A binder for the RES domain-containing protein from Rhizobium has to satisfy mixed chemistry: aromatic and aliphatic side chains to cover, charged groups to accommodate, and a strand edge whose backbone offers hydrogen bonds. All structures and effects on binding described here are predictions, obtained by evaluating modelled interfaces rather than by measurement.

Target sequence: MLDWDFTGLSADEARGFRQAIEVGDDLHWRFRERSTDFIVRNCAKLAEVDRLESYWLSTYLHTSHFEHIGFDNLKAVFDACDRTKLQERSVPVSNGISTERISLFRGCAGPVHTRGMSWTTSLDKAIYYATWHKEWHLEDGQPGEVAVYASTVCLSDVYCRLDHNEDEFLVVSENMWRIEVPAAEFRLDRRRH

Starting 63-residue minibinder: SEEEEKEELAKFILQQLLEYAKKHGNEDLYKAVKKELKSEDFSDGKKKVGGFIIDLEKIKFED

Predicted complex (target, then binder):
């Protein structure tokens, strides 16, 4: 058995994680936000037992934000993943063209969510996600603080594309440009139409 | 070059904004974006179109 890092977990929680890993159970559905912290602490060991990519993608898919671990830890987990294994569990990024570039958007209720991994080719989706974050994470806020960022990245820098949304690219970009979206585009009735 | 990348990104953003305006039936935005695309003026700074502000200066991270 690997010597797992159970820092911050009770003895009962540590037993639960050990049991889940032993039988190959998903971590997110049993442990929710604690699965994120566990994976950050144990990503190298999870890679050794060939569980990192599946556990991380499941956890990432069901987590709305990563403020509590920070961007550096978020990136470190992706860097510990084998990209081939990530892409086998997701939509293929490309057919091996490493010099091909793609332009992407990221919608956020800035500046709180400015740095992240999820990008889309669709400006409309980025505006929708920024609107959604503003409405549901800052419920009392006014719709005037929606922000969208644009970037161009090499496809070879993309970690993977998610199965549930072919428009979503998981990538780090340190070169981004801001698009200020007017308040009128923050529409309360978008769901009705 | 850096200027070519900026111009290419600005054109991409304006093209996506044109599609956005069309999808949402925003004729005023559509006309404004179309005018900006035809002008081909992608000098440094901010480009204001239909209430959107496209900042052509790279973001600097605080942390």

The binder lays its first helix across target F105 and L123, pairs its second strand with target R178 and E180, and runs its tail past target M176. Each trial makes substitutions in the best binder so far, called the template.

## Trial 1

Q16Y/Y20N/D55W is a far poorer predicted binder and is discarded. On the first helix, Y20 covers target D124, I127 and E185 and hydrogen-bonds to E185, whereas the short N20 only grazes D124. Y16 gives up target F105, and binder K23 loses its salt bridge to D124. W55 preserves the strand pairing, suggesting that the damage lies along the helix.

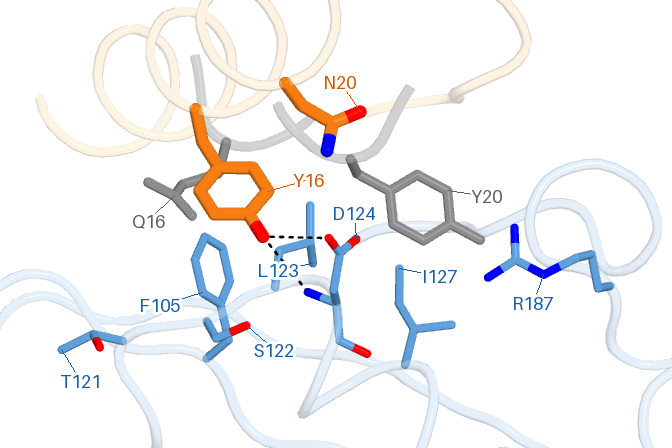
Q16Y and Y20N near target F105, L123, D124 and I127, with old side chains gray, new ones orange and target residues blue. These views use one predicted model apiece and draw its polar contacts as dashes; a bond that most other predictions lack is treated as absent in the text.

## Trial 2

K23R/I59V/F61Y leaves predicted binding about level, so the template stands. R23, still positive, maintains the helix's salt bridge to target D124. In the tail, V59 keeps the backbone bond to target M176 and trades R178 for W177, while Y61 retains only target R115.

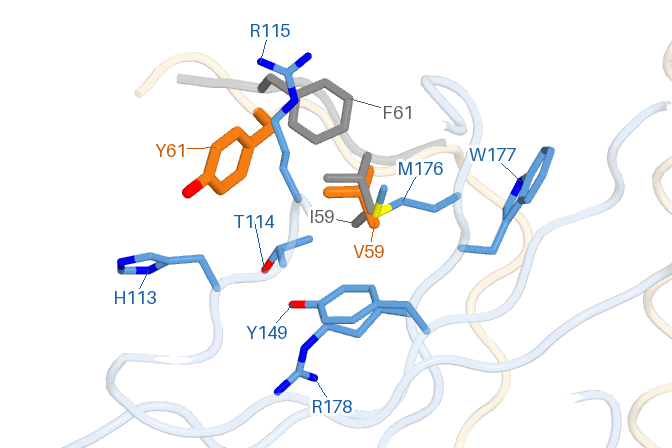
I59V and F61Y near target R115, Y149 and M176.

## Trial 3

F12M/Y20E/I53M gives a much poorer predicted binder and is dropped. The complex cannot be modelled reliably, so the new contacts are unknown. E20 would replace an aromatic ring with a negative charge between target D124 and E185, making repulsion plausible, though the changes at helix position 12 and strand position 53 may contribute.

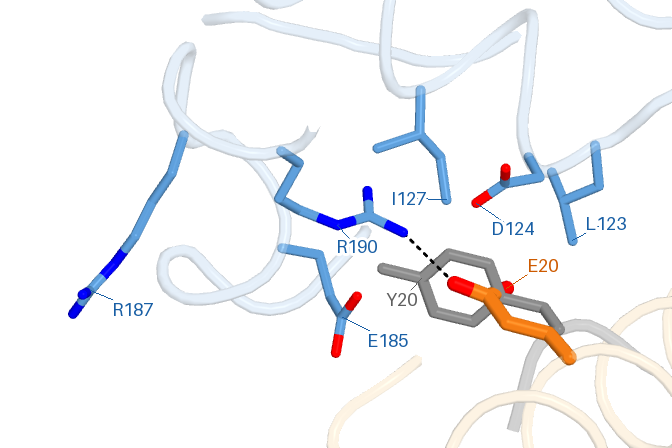
Y20E near target D124, I127 and E185.

## Trial 4

With I13V/H24Y/I53V, predicted binding is essentially unchanged, and the template is retained. The smaller V13 still meets target F105 and I179 but misses A150. Y24, late in the helix, keeps the hydrogen bond to target D124 and also reaches H193. V53 preserves the strand's pairing with target E180.

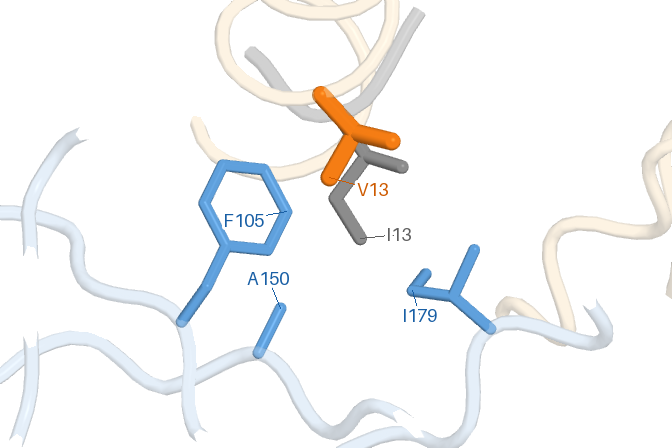
I13V near target F105, A150 and I179.

## Trial 5

F52N/I53R/L56F is rejected as a far poorer predicted binder, with no dependable placement on the target. In the template, F52 rests against target V181, P182 and E185, beside the backbone bonds from I53 and L56. Losing that ring and making the strand more polar may undo this anchor, but the substitutions cannot be separated.

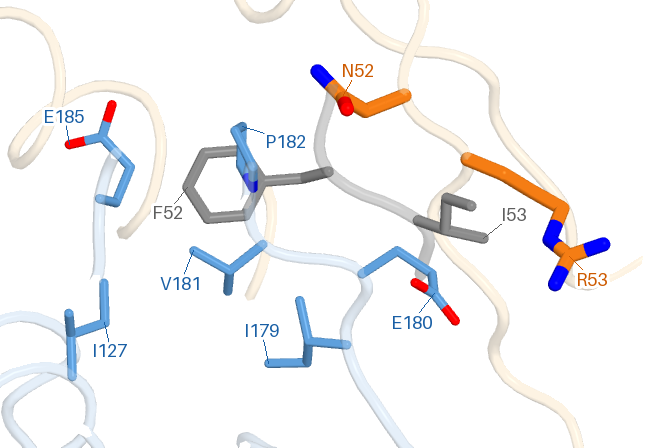
F52N and I53R near target E180, V181, P182 and E185.

## Trial 6

I13V/G51K/D55N is a comparable predicted binder and is not adopted. V13 again loses target A150, while K51, just before the second strand, gains contact with target P182. N55 lies against target R178 less than aspartate does but retains the backbone bond, which needs no particular side chain.

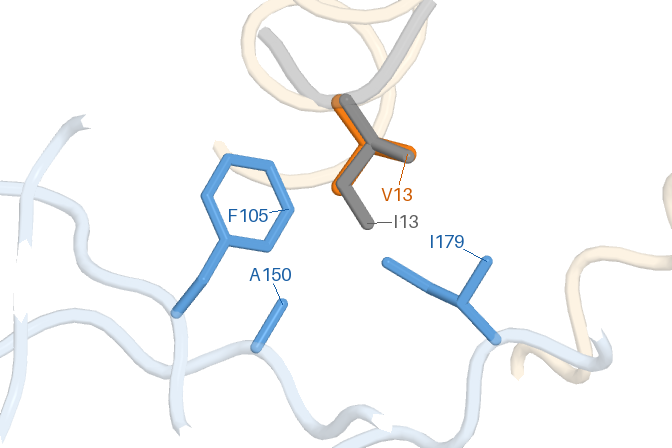
I13V beside target F105, A150 and I179.

## Trial 7

K58P/K60T/E62K is a better predicted binder and becomes the template. In the tail, P58 stays against target W177, and T60 takes over the hydrogen bond to target N175 from K58. Binder F61 gains a backbone bond to target E174, while K62 makes no lasting contact. Proline may stiffen the tail in a shape that suits this extended pairing.

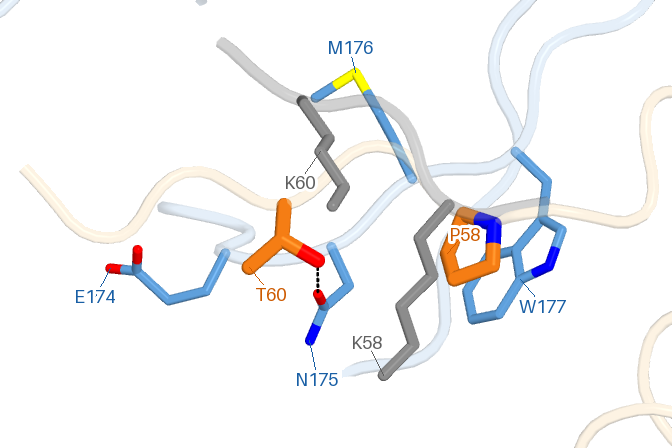
K58P and K60T near target E174, N175 and W177.

## Trial 8

L9V/F12V/Q15N also yields a better predicted binder and is carried forward. V9 keeps target W177, V12 only brushes S103 and F105 where phenylalanine lay against them, and N15 stays out of the interface. Binder E5 now reaches W177, and Q16 hydrogen-bonds to the backbone of target T121 and L123. Smaller side chains may let the helix settle more favorably.

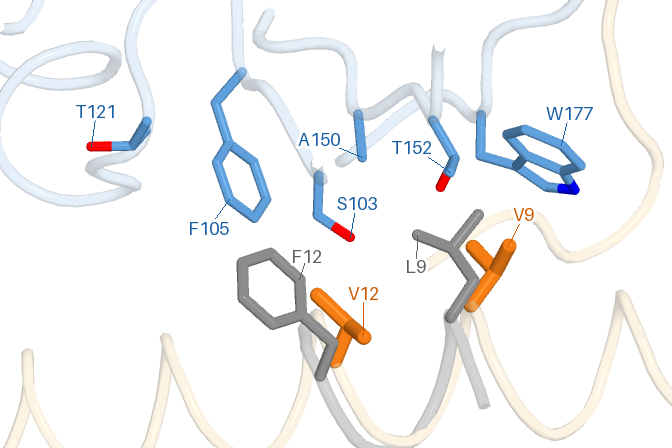
L9V and F12V near target S103, F105 and W177.

## Trial 9

E5Q/P58V/F61W makes little difference to predicted binding and is set aside. Q5 on the helix and V58 in the tail both keep target W177, with V58 adding N175. W61 holds the contacts with target R115 and M176 and the backbone bond to E174. Proline thus appears dispensable at 58.

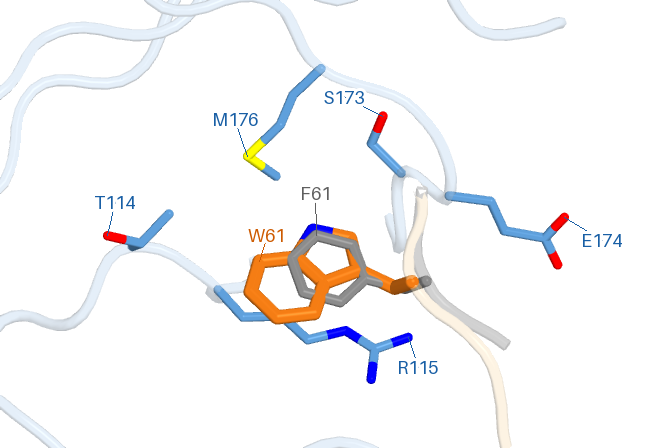
F61W near target R115, E174 and M176.

## Trial 10

G51S/I59Y/F61Y is a similar predicted binder, leaving the template in place. S51 touches target P182, and the tail's Y59 and Y61 add contact with target M176 and T114, respectively. The backbone bond from 61 to target E174 and the hydrogen bond from T60 to target N175 disappear, perhaps offsetting these gains.

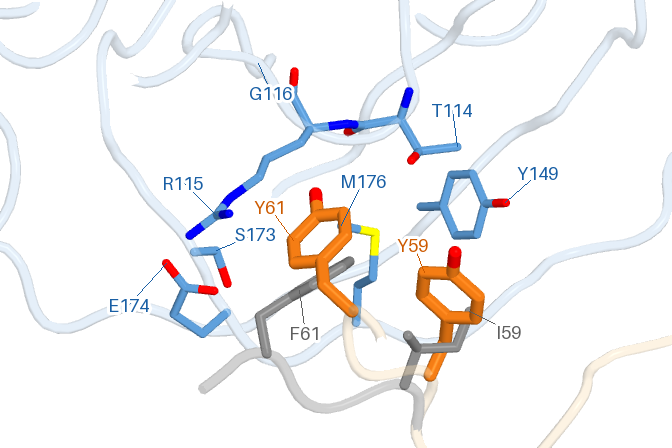
F61Y and I59Y near target R115, Y149 and M176, with the old binder overlaid on the new pose.

## Trial 11

Predicted binding holds steady with I53V/L56I/I59L, which is not kept. V53 and L59 preserve the backbone bonds to target E180 and M176, and I56 forms one to target W177. These aliphatic exchanges probably matter little because the strand and tail rely heavily on their main chain.

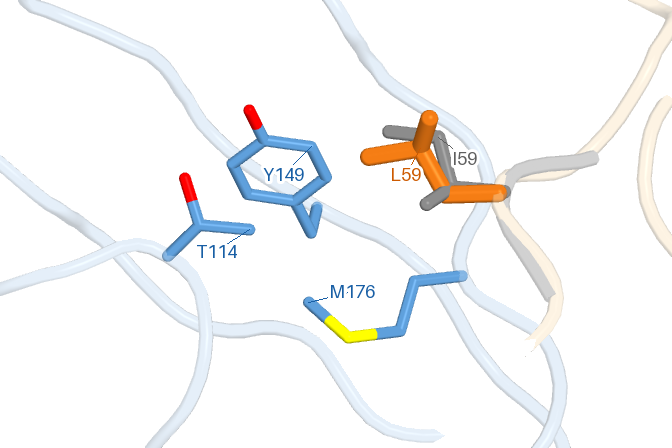
I59L near target Y149 and M176.

## Trial 12

L17M/L56A/F61L is neither a better nor a poorer predicted binder, so the template remains. M17 covers target L123 as the helix's leucine does, and A56, like L56, scarcely meets target W177. L61 keeps target R115 and M176 and the backbone bond to E174, suggesting that this tail position needs no aromatic ring.

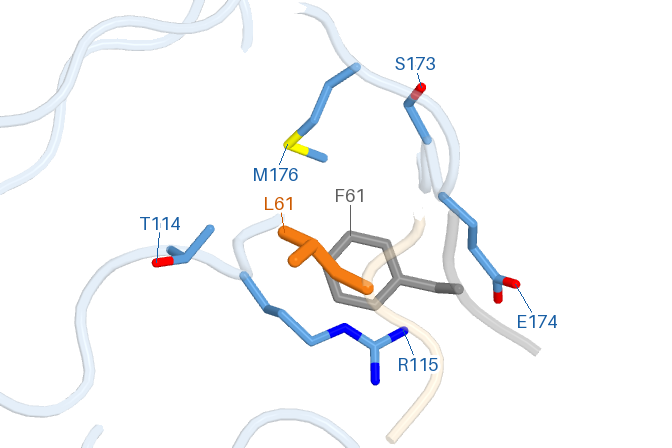
F61L near target T114, R115 and M176.

## Trial 13

E2L/H24Y/G51N produces a better predicted binder, the new template. At the helix's start, L2 lies against target N175 and W177, where glutamate had no stable partner. Binder E5 gains a salt bridge to target R101 and a hydrogen bond to N175. Y24 hydrogen-bonds to and rests on target D124, and N51 meets P182. Since trials 4, 6 and 10 change 24 or 51 without net benefit, L2 is the likeliest contributor, though it is never tested alone.

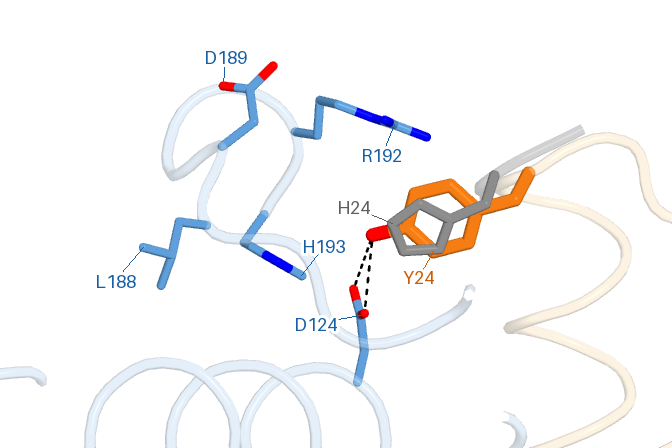
H24Y near target D124, L188 and H193.

## Trial 14

E8I/Q16N/V33A is an equivalent predicted binder and is not retained. I8 forfeits the salt bridge to target R101 and the hydrogen bond to T152. The shorter N16 keeps target F105 and L123 but loses its hydrogen bonds to the target backbone. A33, on the second helix, lies outside the interface. The contacts do not explain why these losses cost so little.

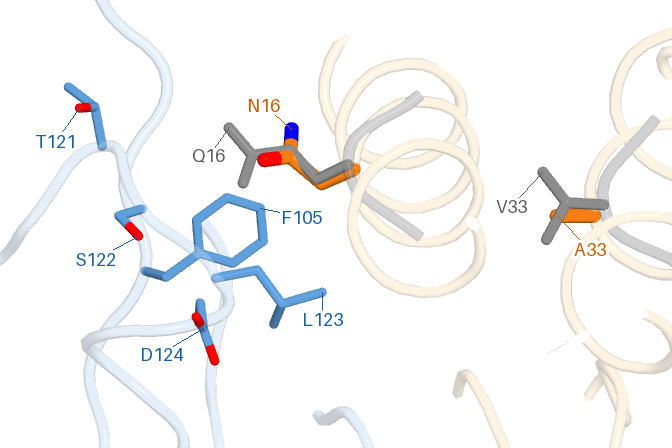
Q16N and V33A, with target F105, T121 and L123.

## Trial 15

V9N/K46Y/I53V is a poorer predicted binder and is discarded. V9 nestles among target A150, S151, T152 and W177; the polar N9 hydrogen-bonds to T152 but leaves A150 and S151. Y46, on the first strand, loses lysine's salt bridge to target E180. I53V is tolerated in trials 4 and 11, pointing to position 9, 46 or both.

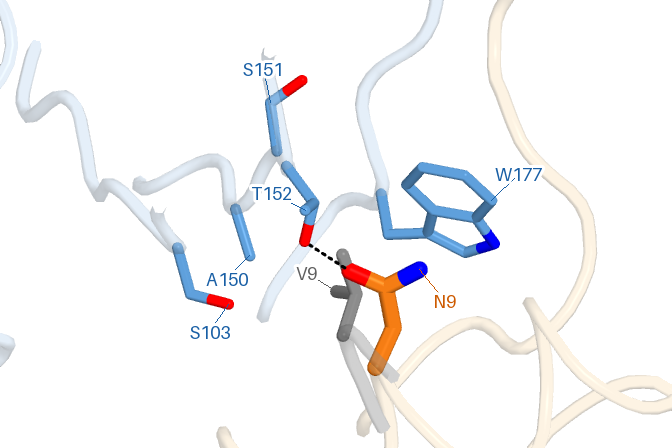
V9N near target A150, S151, T152 and W177.

## Trial 16

L2G/Y24H/D55E gives a poorer predicted binder, and the template is kept. G2 has no side chain to cover target N175 and W177, and binder E5 and K6 lose nearby contacts. H24 retains only the hydrogen bond to target D124. E55 adds a salt bridge to target R178 but remains near the like-charged E180. Loosening at the helix's start is a plausible cause.

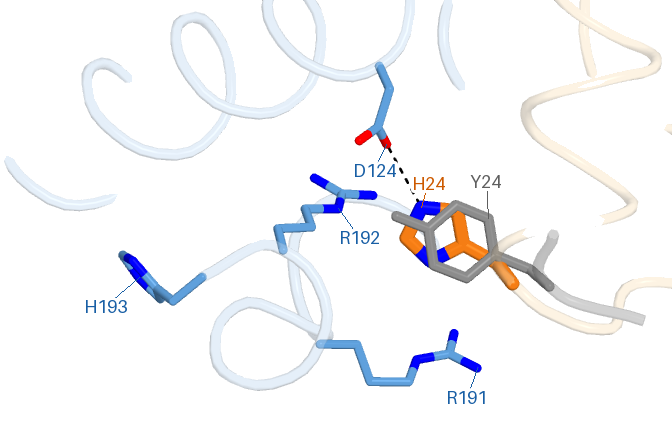
Y24H near target D124, R192 and H193.

## What the predictions favor

The best design, from trial 13, is a far better predicted binder than the start and has a confidently modelled interface. It carries E2L/L9V/F12V/Q15N/H24Y/G51N/K58P/K60T/E62K.

Final sequence: SLEEEKEEVAKVILNQLLEYAKKYGNEDLYKAVKKELKSEDFSDGKKKVGNFIIDLEPITFKD

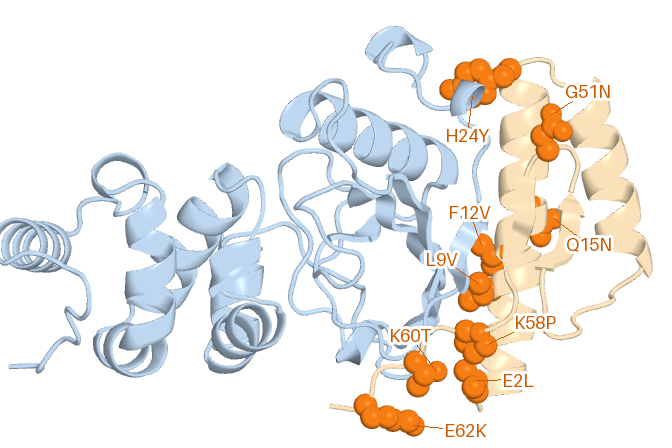
The final complex, with the target pale blue, the binder pale orange and substituted side chains as orange spheres.

Because substitutions come in groups, individual preferences are inferred. Along the first helix, the predictions favor leucine at 2 against target W177 and compact nonpolar residues at 9, 12 and 13 over the surface spanning target W177, A150 and F105. Further along, they favor glutamine or asparagine at 16, tyrosine at 20 over target I127 and E185, and a positive residue at 23 beside target D124.

On the other side of the interface, they favor phenylalanine at 52 against target V181 and P182, lysine at 46 near target E180, and backbone pairing from binder 53 through 61 with target E180 through E174. Positions 59 and 61 accept varied hydrophobic side chains. The changes to avoid are those found in poorer predicted binders, chiefly glycine at 2, asparagine at 9 or 52, and a short polar or acidic residue at 20.